# A minibinder interface on an Entamoeba kinase

The target, from the putative proto-oncogene tyrosine protein kinase FER of Entamoeba: MINKKKKLDKYLRIKFVLDCAKGIQYLHTNGIMHRDIKTDNVLVFSVDKGIPVNAKLTDFGSSRNVNMMRSNMTFTKGIGTPMYMAPEVLDQSKYSEKADVFSFAIVMYETFIWGAPYPKDIFPFPWNIAEFISQGNRRSQTKDMPDWYFKIVSMGWDQQPLNRPKIDKVVEMIEQNYSEKLQ

The starting minibinder, 71 residues long: MKIDEFERKAKEFLRENGASDIKIEIIRLPGSYDVYIGGDYELYTPDDEENIEKMYRYMKRLIRLIARRRQ

A model of the two together, with the target as the first chain:
Amino acid sequence: MINKKKKLDKYLRIKFVLDCAKGIQYLHTNGIMHRDIKTDNVLVFSVDKGIPVNAKLTDFGSSRNVNMMRSNMTFTKGIGTPMYMAPEVLDQSKYSEKADVFSFAIVMYETFIWGAPYPKDIFPFPWNIAEFISQGNRRSQTKDMPDWYFKIVSMGWDQQPLNRPKIDKVVEMIEQNYSEKLQ
Amino acid sequence: MKIDEFERKAKEFLRENGASDIKIEIIRLPGSYDVYIGGDYELYTPDDEENIEKMYRYMKRLIRLIARRRQ
């Protein structure tokens, strides 16, 4: 009996993350903040390891106002979760490129664990997540997560925006470690 | 706080943030409430004053974000 869980290879998951990071880097280099970085905005179009780009960050999230209620995402859109929001966004509505870096750290964590970063049995309401983040708390490294990967995640989701690396440094760190593992 | 106080304070906060056009709709259920904030956010709470207070603090964060995104 074959009961295999269909979980993507770790190196592909890291590749999706790297491709997304480069997308954010492009925006930041051009003085643009994305403001809605989440896994829903990462389009995976290939799992072929032989091609140079497997995923990309979409930039069409800004048109989703009231009319998005007509989509098939009623409960997802209506629940309102602060899953990707930096603490300064949650508490002070202050947005900067460093808030995009925070959101990307959550994307990195979620993409690697291939599951919910804030499980409902621990975070039953959205305000539980908001309070957790605002108080400076963070999810833990999982057993299979490489130390270098979680180090980048941890730097990216630092409570203080000034302590978070710029996206250029994030891309550099991912590329360095990802390329070394392939050699 | 009780749900009626939540509704009053939430509407007042919307006005203070230039967002009076956003409707708050509360649907009463057995022992709980569904709370809709405009067309984008749906919240659920037991009829428990402590949890409704936490929901109010969270709703203020949401309203601030909504107001900022309109700029």

The target site includes a hydrophobic patch formed by Phe125, Pro126 and Trp127, a nonpolar stretch around Pro82, Met85 and Leu90, and a loop running from Thr74 to Gly80. The binder faces it with helix 2 and strand 3. All structures and outcomes here are computed predictions, and none has been measured. Each candidate is made from, and compared with, the working design, meaning the best sequence so far.

## Helix 2 and strand 3 against the nonpolar surface

Y44F+Y58K leaves the binder's predicted hold on the target looser than that of the starting design. Before the swaps, binder Tyr44 rests on target Phe125, while binder Tyr58 lies against target Pro82, Pro126, Trp127 and Ala130 and hydrogen-bonds to the backbone of Gly80. The candidate cannot be placed reliably. A charged lysine probably suits this nonpolar surface poorly, but its effect cannot be separated from the loss of the hydroxyl at 44.

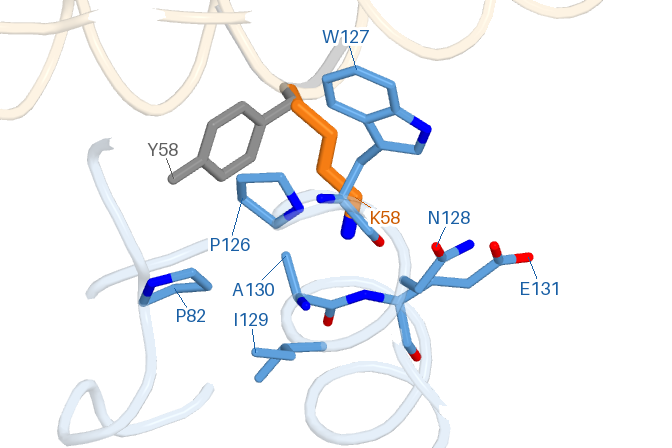
Y58K laid onto the earlier pose near target Pro82, Pro126 and Trp127, with the old side chain gray, the new one orange and target residues blue. Here and below, any dashes link polar atoms that lie close in one sampled model; the discussion ignores those that don't recur across predictions.

With D40S+L65H, the modelled hold loosens. In the working design, binder Asp40 only grazes target Lys77 and Gly78, and binder Leu65 sits against target Met85. Histidine may be too polar a partner for methionine, although there is no dependable structure and either swap could be responsible.

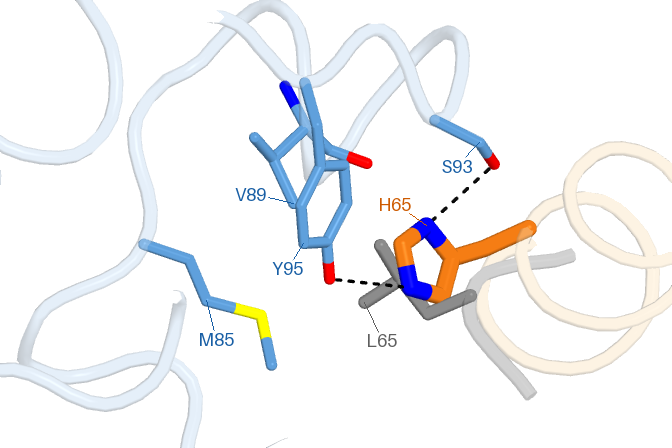
L65H beside target Met85, Val89, Ser93 and Tyr95.

Introduced into the binder, Y58L+L65I gives a predicted affinity that is roughly conserved. Leucine lacks the hydroxyl that binder Tyr58 offers to target Gly80, but both positions remain hydrophobic, which may explain the tolerance. The new contacts are uncertain, and the starting sequence remains the working design.

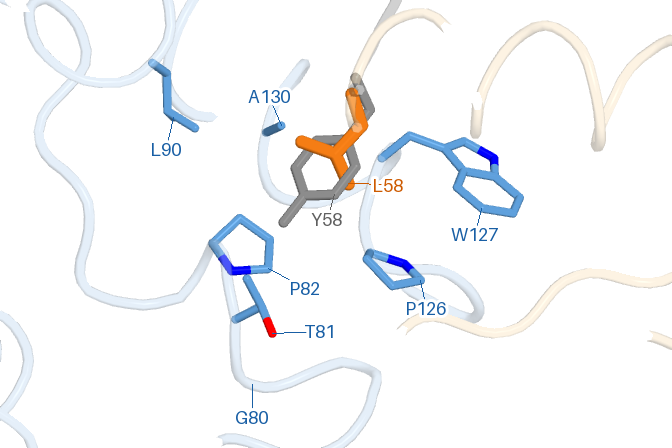
Y58L among target Gly80, Pro82, Pro126 and Trp127.

Once Y58M is in the sequence, affinity is expected to be lower. A flexible chain replaces the ring that lies against the target's prolines and Trp127, and no clear binding mode emerges. Hydrophobicity alone seems insufficient at binder position 58.

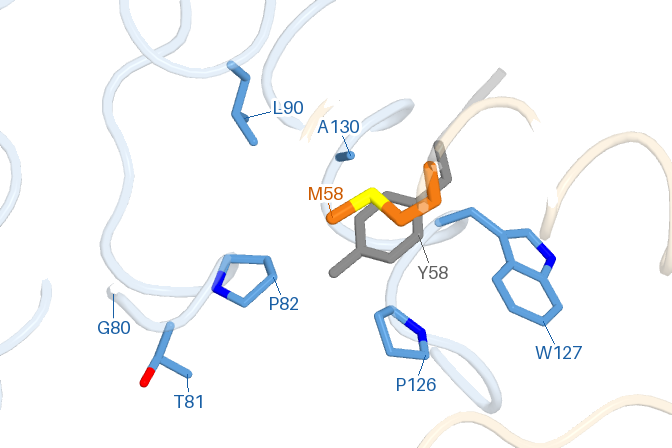
Y58M with target Gly80, Pro82, Pro126 and Trp127.

Y58V leaves the computed hold looser. Valine is short and branches close to the backbone, so it may fail to span the target surface from Pro82 to Trp127 as tyrosine does. The model gives no trustworthy placement to confirm this.

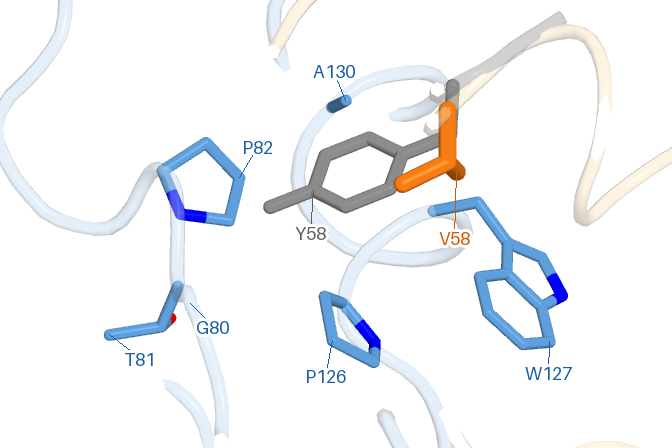
Y58V laid onto the earlier pose, near target Pro82, Pro126, Trp127 and Ala130.

## Along helix 2, from target Trp127 to Arg35

With K54G, the predicted hold tightens greatly. Binder Lys54 lies against target Trp127, whereas glycine hardly reaches it, and binder Arg61 gains a contact with target Ala130. Glycine usually destabilizes a helix, so a plausible reading is that removing the lysine lets the helix settle around the bulky tryptophan well enough to outweigh that cost. A side chain that touches the target is not necessarily helping. K54G enters the working design.

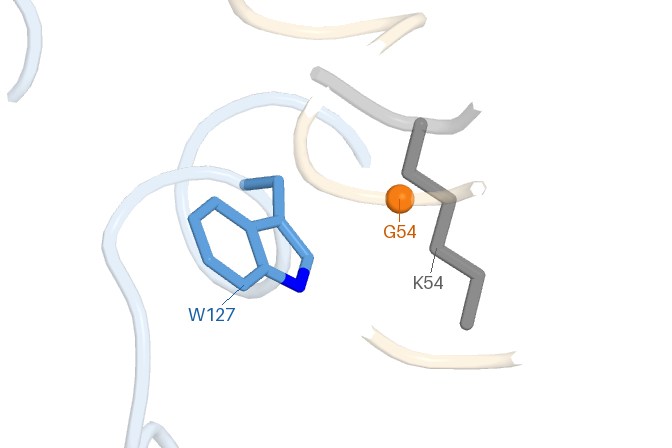
K54G next to target Trp127.

Y58V+L65Y gives a predicted affinity that is severely compromised. The swaps remove the ring of binder Tyr58 from the target's proline and tryptophan surface, and put a bulky ring where binder Leu65 meets target Met85 and Ser93. The candidate has no well-defined position on the target. Valine was already unfavorable alone, and crowding at 65 may add to the loss.

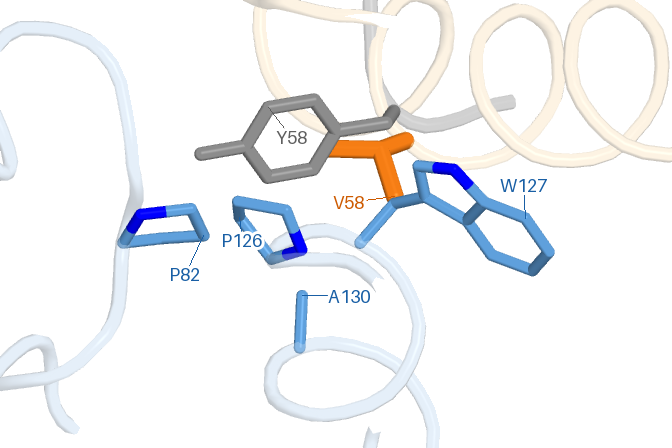
Y58V facing target Pro82, Pro126, Trp127 and Ala130.

Once G54K+R69E is in the sequence, computed affinity is lower. Binder Arg69 sits near the like-charged target Arg35, and glutamate turns that pairing into a salt bridge. However, binder Lys54 returns to target Trp127. Given the effect of K54G alone, the lysine probably outweighs any benefit from the new charge pair.

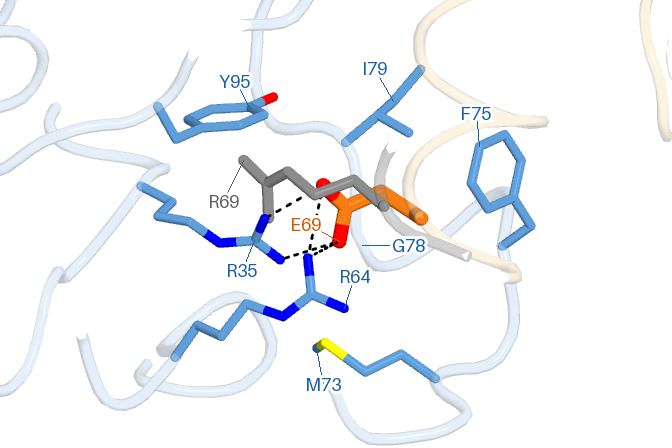
R69E near target Arg35, Gly78 and Ile79.

## Strand 3, helix 2 and the target loop

G39P+Y41I leaves the predicted hold tighter. Binder Tyr41 leans on target Thr76 and Ile79, while isoleucine makes no lasting contact here, and neither does glycine or proline at 39. The binder shifts, and its Arg61 leaves target Ala130. These contacts do not explain the gain, though proline might stiffen the loop leading into strand 3. Both swaps join K54G in the working design.

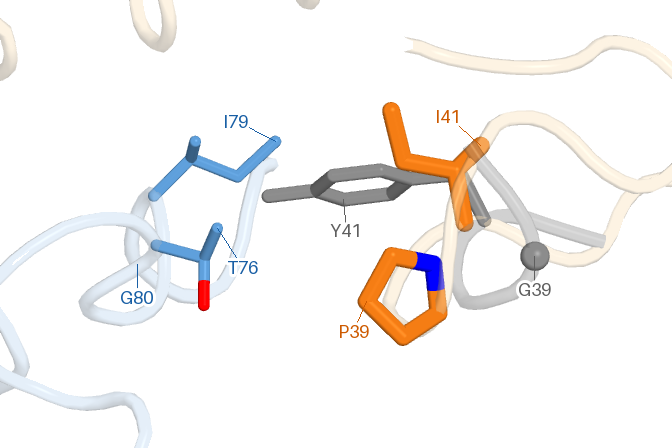
Y41I and G39P with target Thr76, Ile79 and Gly80.

With I41D+L62F, the modelled hold loosens sharply. Binder position 41 still has no stable partner. Binder Leu62 only brushes target Ile79 and Pro82, whereas phenylalanine presses on Phe75 and Ile79. The binder moves: its Tyr44 reaches target Trp127, but its Pro46 leaves target Phe125, and its Asn51 loses both packing and hydrogen bonding to Trp127. The larger ring may gain local contact at the expense of the aromatic patch, and aspartate, a poor strand former, could also contribute.

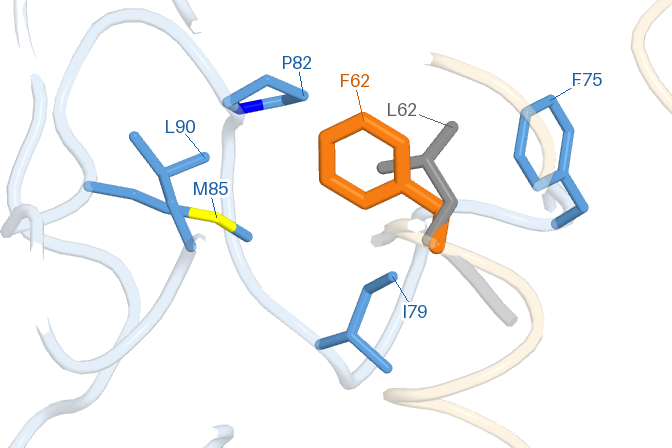
L62F among target Phe75, Ile79, Pro82 and Met85.

Introduced into the binder, R57V+L62F gives a much weaker predicted affinity. Valine cannot keep the salt bridge from binder Arg57 to target Glu131, and phenylalanine again adds bulk near target Ile79 and Pro82. Either could matter, and the modelled complex is too uncertain to tell them apart.

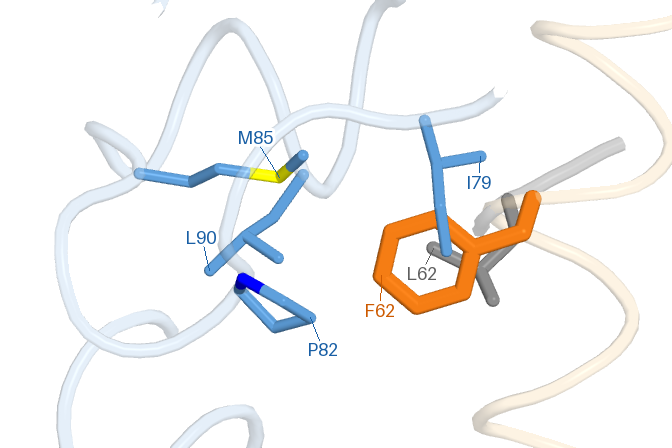
L62F beside target Ile79, Pro82, Met85 and Leu90.

Once L43V+R57I is in the sequence, affinity is expected to be far lower. Binder position 43 trades a glancing contact with target Trp127 for packing on Thr74, and binder Asp40 and Glu42 gain backbone hydrogen bonds to target Lys77 and Phe75. Binder Ile57 loses the salt bridge to target Glu131, which pairs with binder Arg61 instead. Both candidates that remove Arg57 fare badly, suggesting that its charge pair matters, although neither isolates it.

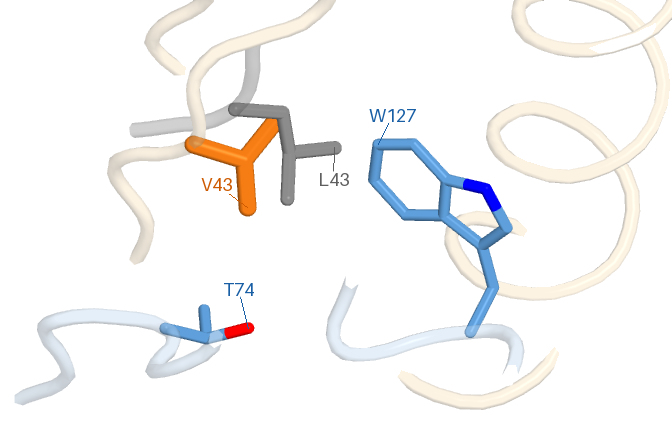
L43V with target Thr74 and Trp127.

## The hydrophobic face of helix 2

Y58L+L65I leaves the computed hold tighter than that of the working design. Binder Leu58 keeps the tyrosine's contacts with target Pro126 and Trp127 but gives up Pro82 and Ala130. Binder Ile65 retains target Ile79, Met85 and Ser93, adds Val89, and hydrogen-bonds through its backbone to Ser93. Binder Arg68 gains a hydrogen bond to the backbone of target Gln92, while binder Arg69 stops packing against target Gly78.

The same pair made little difference in the starting sequence, so its value appears to depend on the swaps adopted since, perhaps because they seat the helix differently. Both swaps are carried forward.

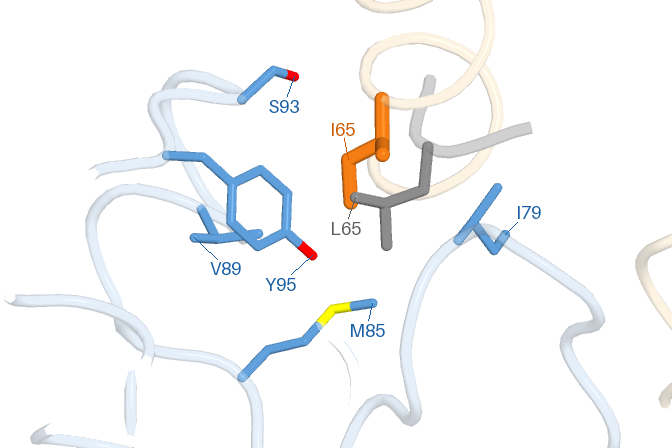
L65I among target Ile79, Met85, Val89 and Ser93.

## Around target Phe125 and Trp127

With N51V+G54K, the predicted hold loosens greatly. Binder Asn51 lies against target Phe125 and Trp127 and hydrogen-bonds to the tryptophan, which a valine side chain cannot do. Lysine also restores bulk where binder Gly54 leaves room for that ring. No reliable arrangement is found, and both swaps plausibly disturb the same patch.

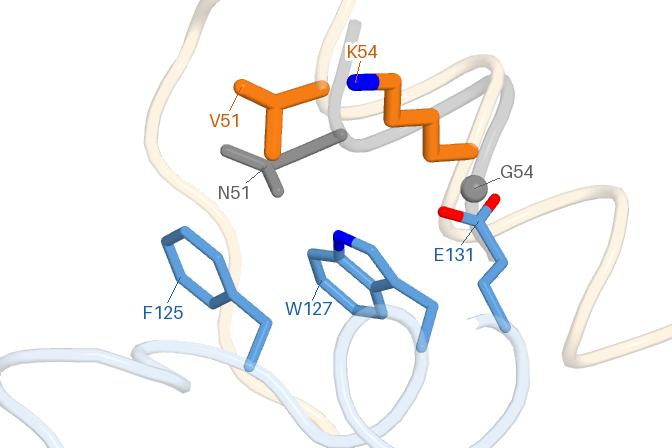
N51V and G54K near target Phe125, Trp127 and Glu131.

P39M+M55I gives a modelled affinity that is heavily compromised. Binder Pro39 skims target Lys77, while methionine there finds no steady partner. Binder Ile55 contacts target Trp127 as Met55 does, but the tryptophan loses its packing with binder Thr45 and its hydrogen bond with binder Asn51. A branched residue at 55 may disturb this cluster, or losing the proline may relax the loop before strand 3.

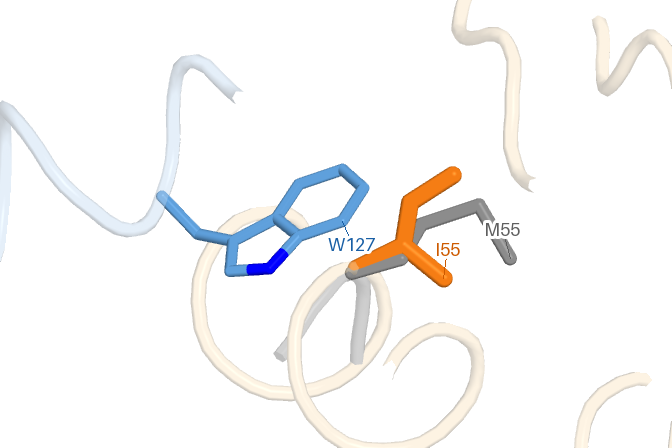
M55I against target Trp127.

## The whole interface

The best design overall carries G39P+Y41I+K54G+Y58L+L65I. It is predicted to bind far better than the start, and its interface is modelled with confidence.

Its sequence is: MKIDEFERKAKEFLRENGASDIKIEIIRLPGSYDVYIGPDIELYTPDDEENIEGMYRLMKRLIRIIARRRQ

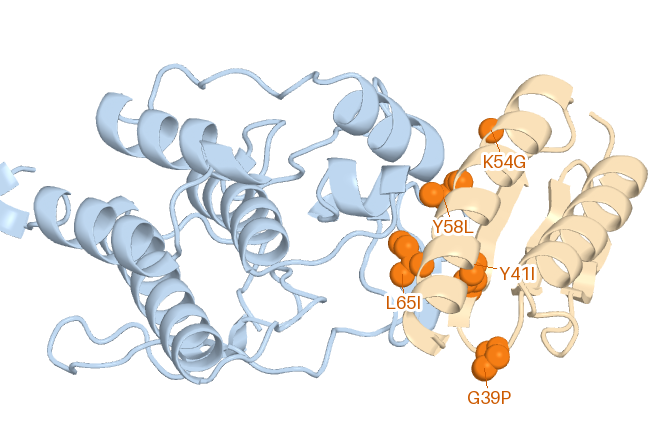
The final complex, with the target pale blue, the binder pale orange and side chains that differ from the start as orange spheres.

The predictions favor a binder that fits closely around target Trp127 without crowding it. Binder Thr45, Met55 and Leu58 supply packing, Asn51 adds a hydrogen bond, and glycine at 54 leaves room. Binder Tyr44 and Pro46 cover the neighboring target Phe125.

Further along helix 2, medium-sized aliphatic side chains are favored: binder Leu62, Ile65 and Ile66 together cover target Ile79, Met85 and Val89. Positive charges flank this face, with binder Arg57 pairing with target Glu131 and binder Arg61 with target Asp91. In strand 3, binder positions 40 and 42 bond to the target loop through their backbones. Binder Pro39 and Ile41 are favored as a pair, and in the final complex the isoleucine reaches target Ile79.

The predictions argue most directly against lysine at binder position 54 and methionine or valine at 58. Paired swaps also suggest avoiding phenylalanine at 62, histidine or tyrosine at 65, removal of Arg57, and changes that break the hydrogen bond between binder Asn51 and target Trp127.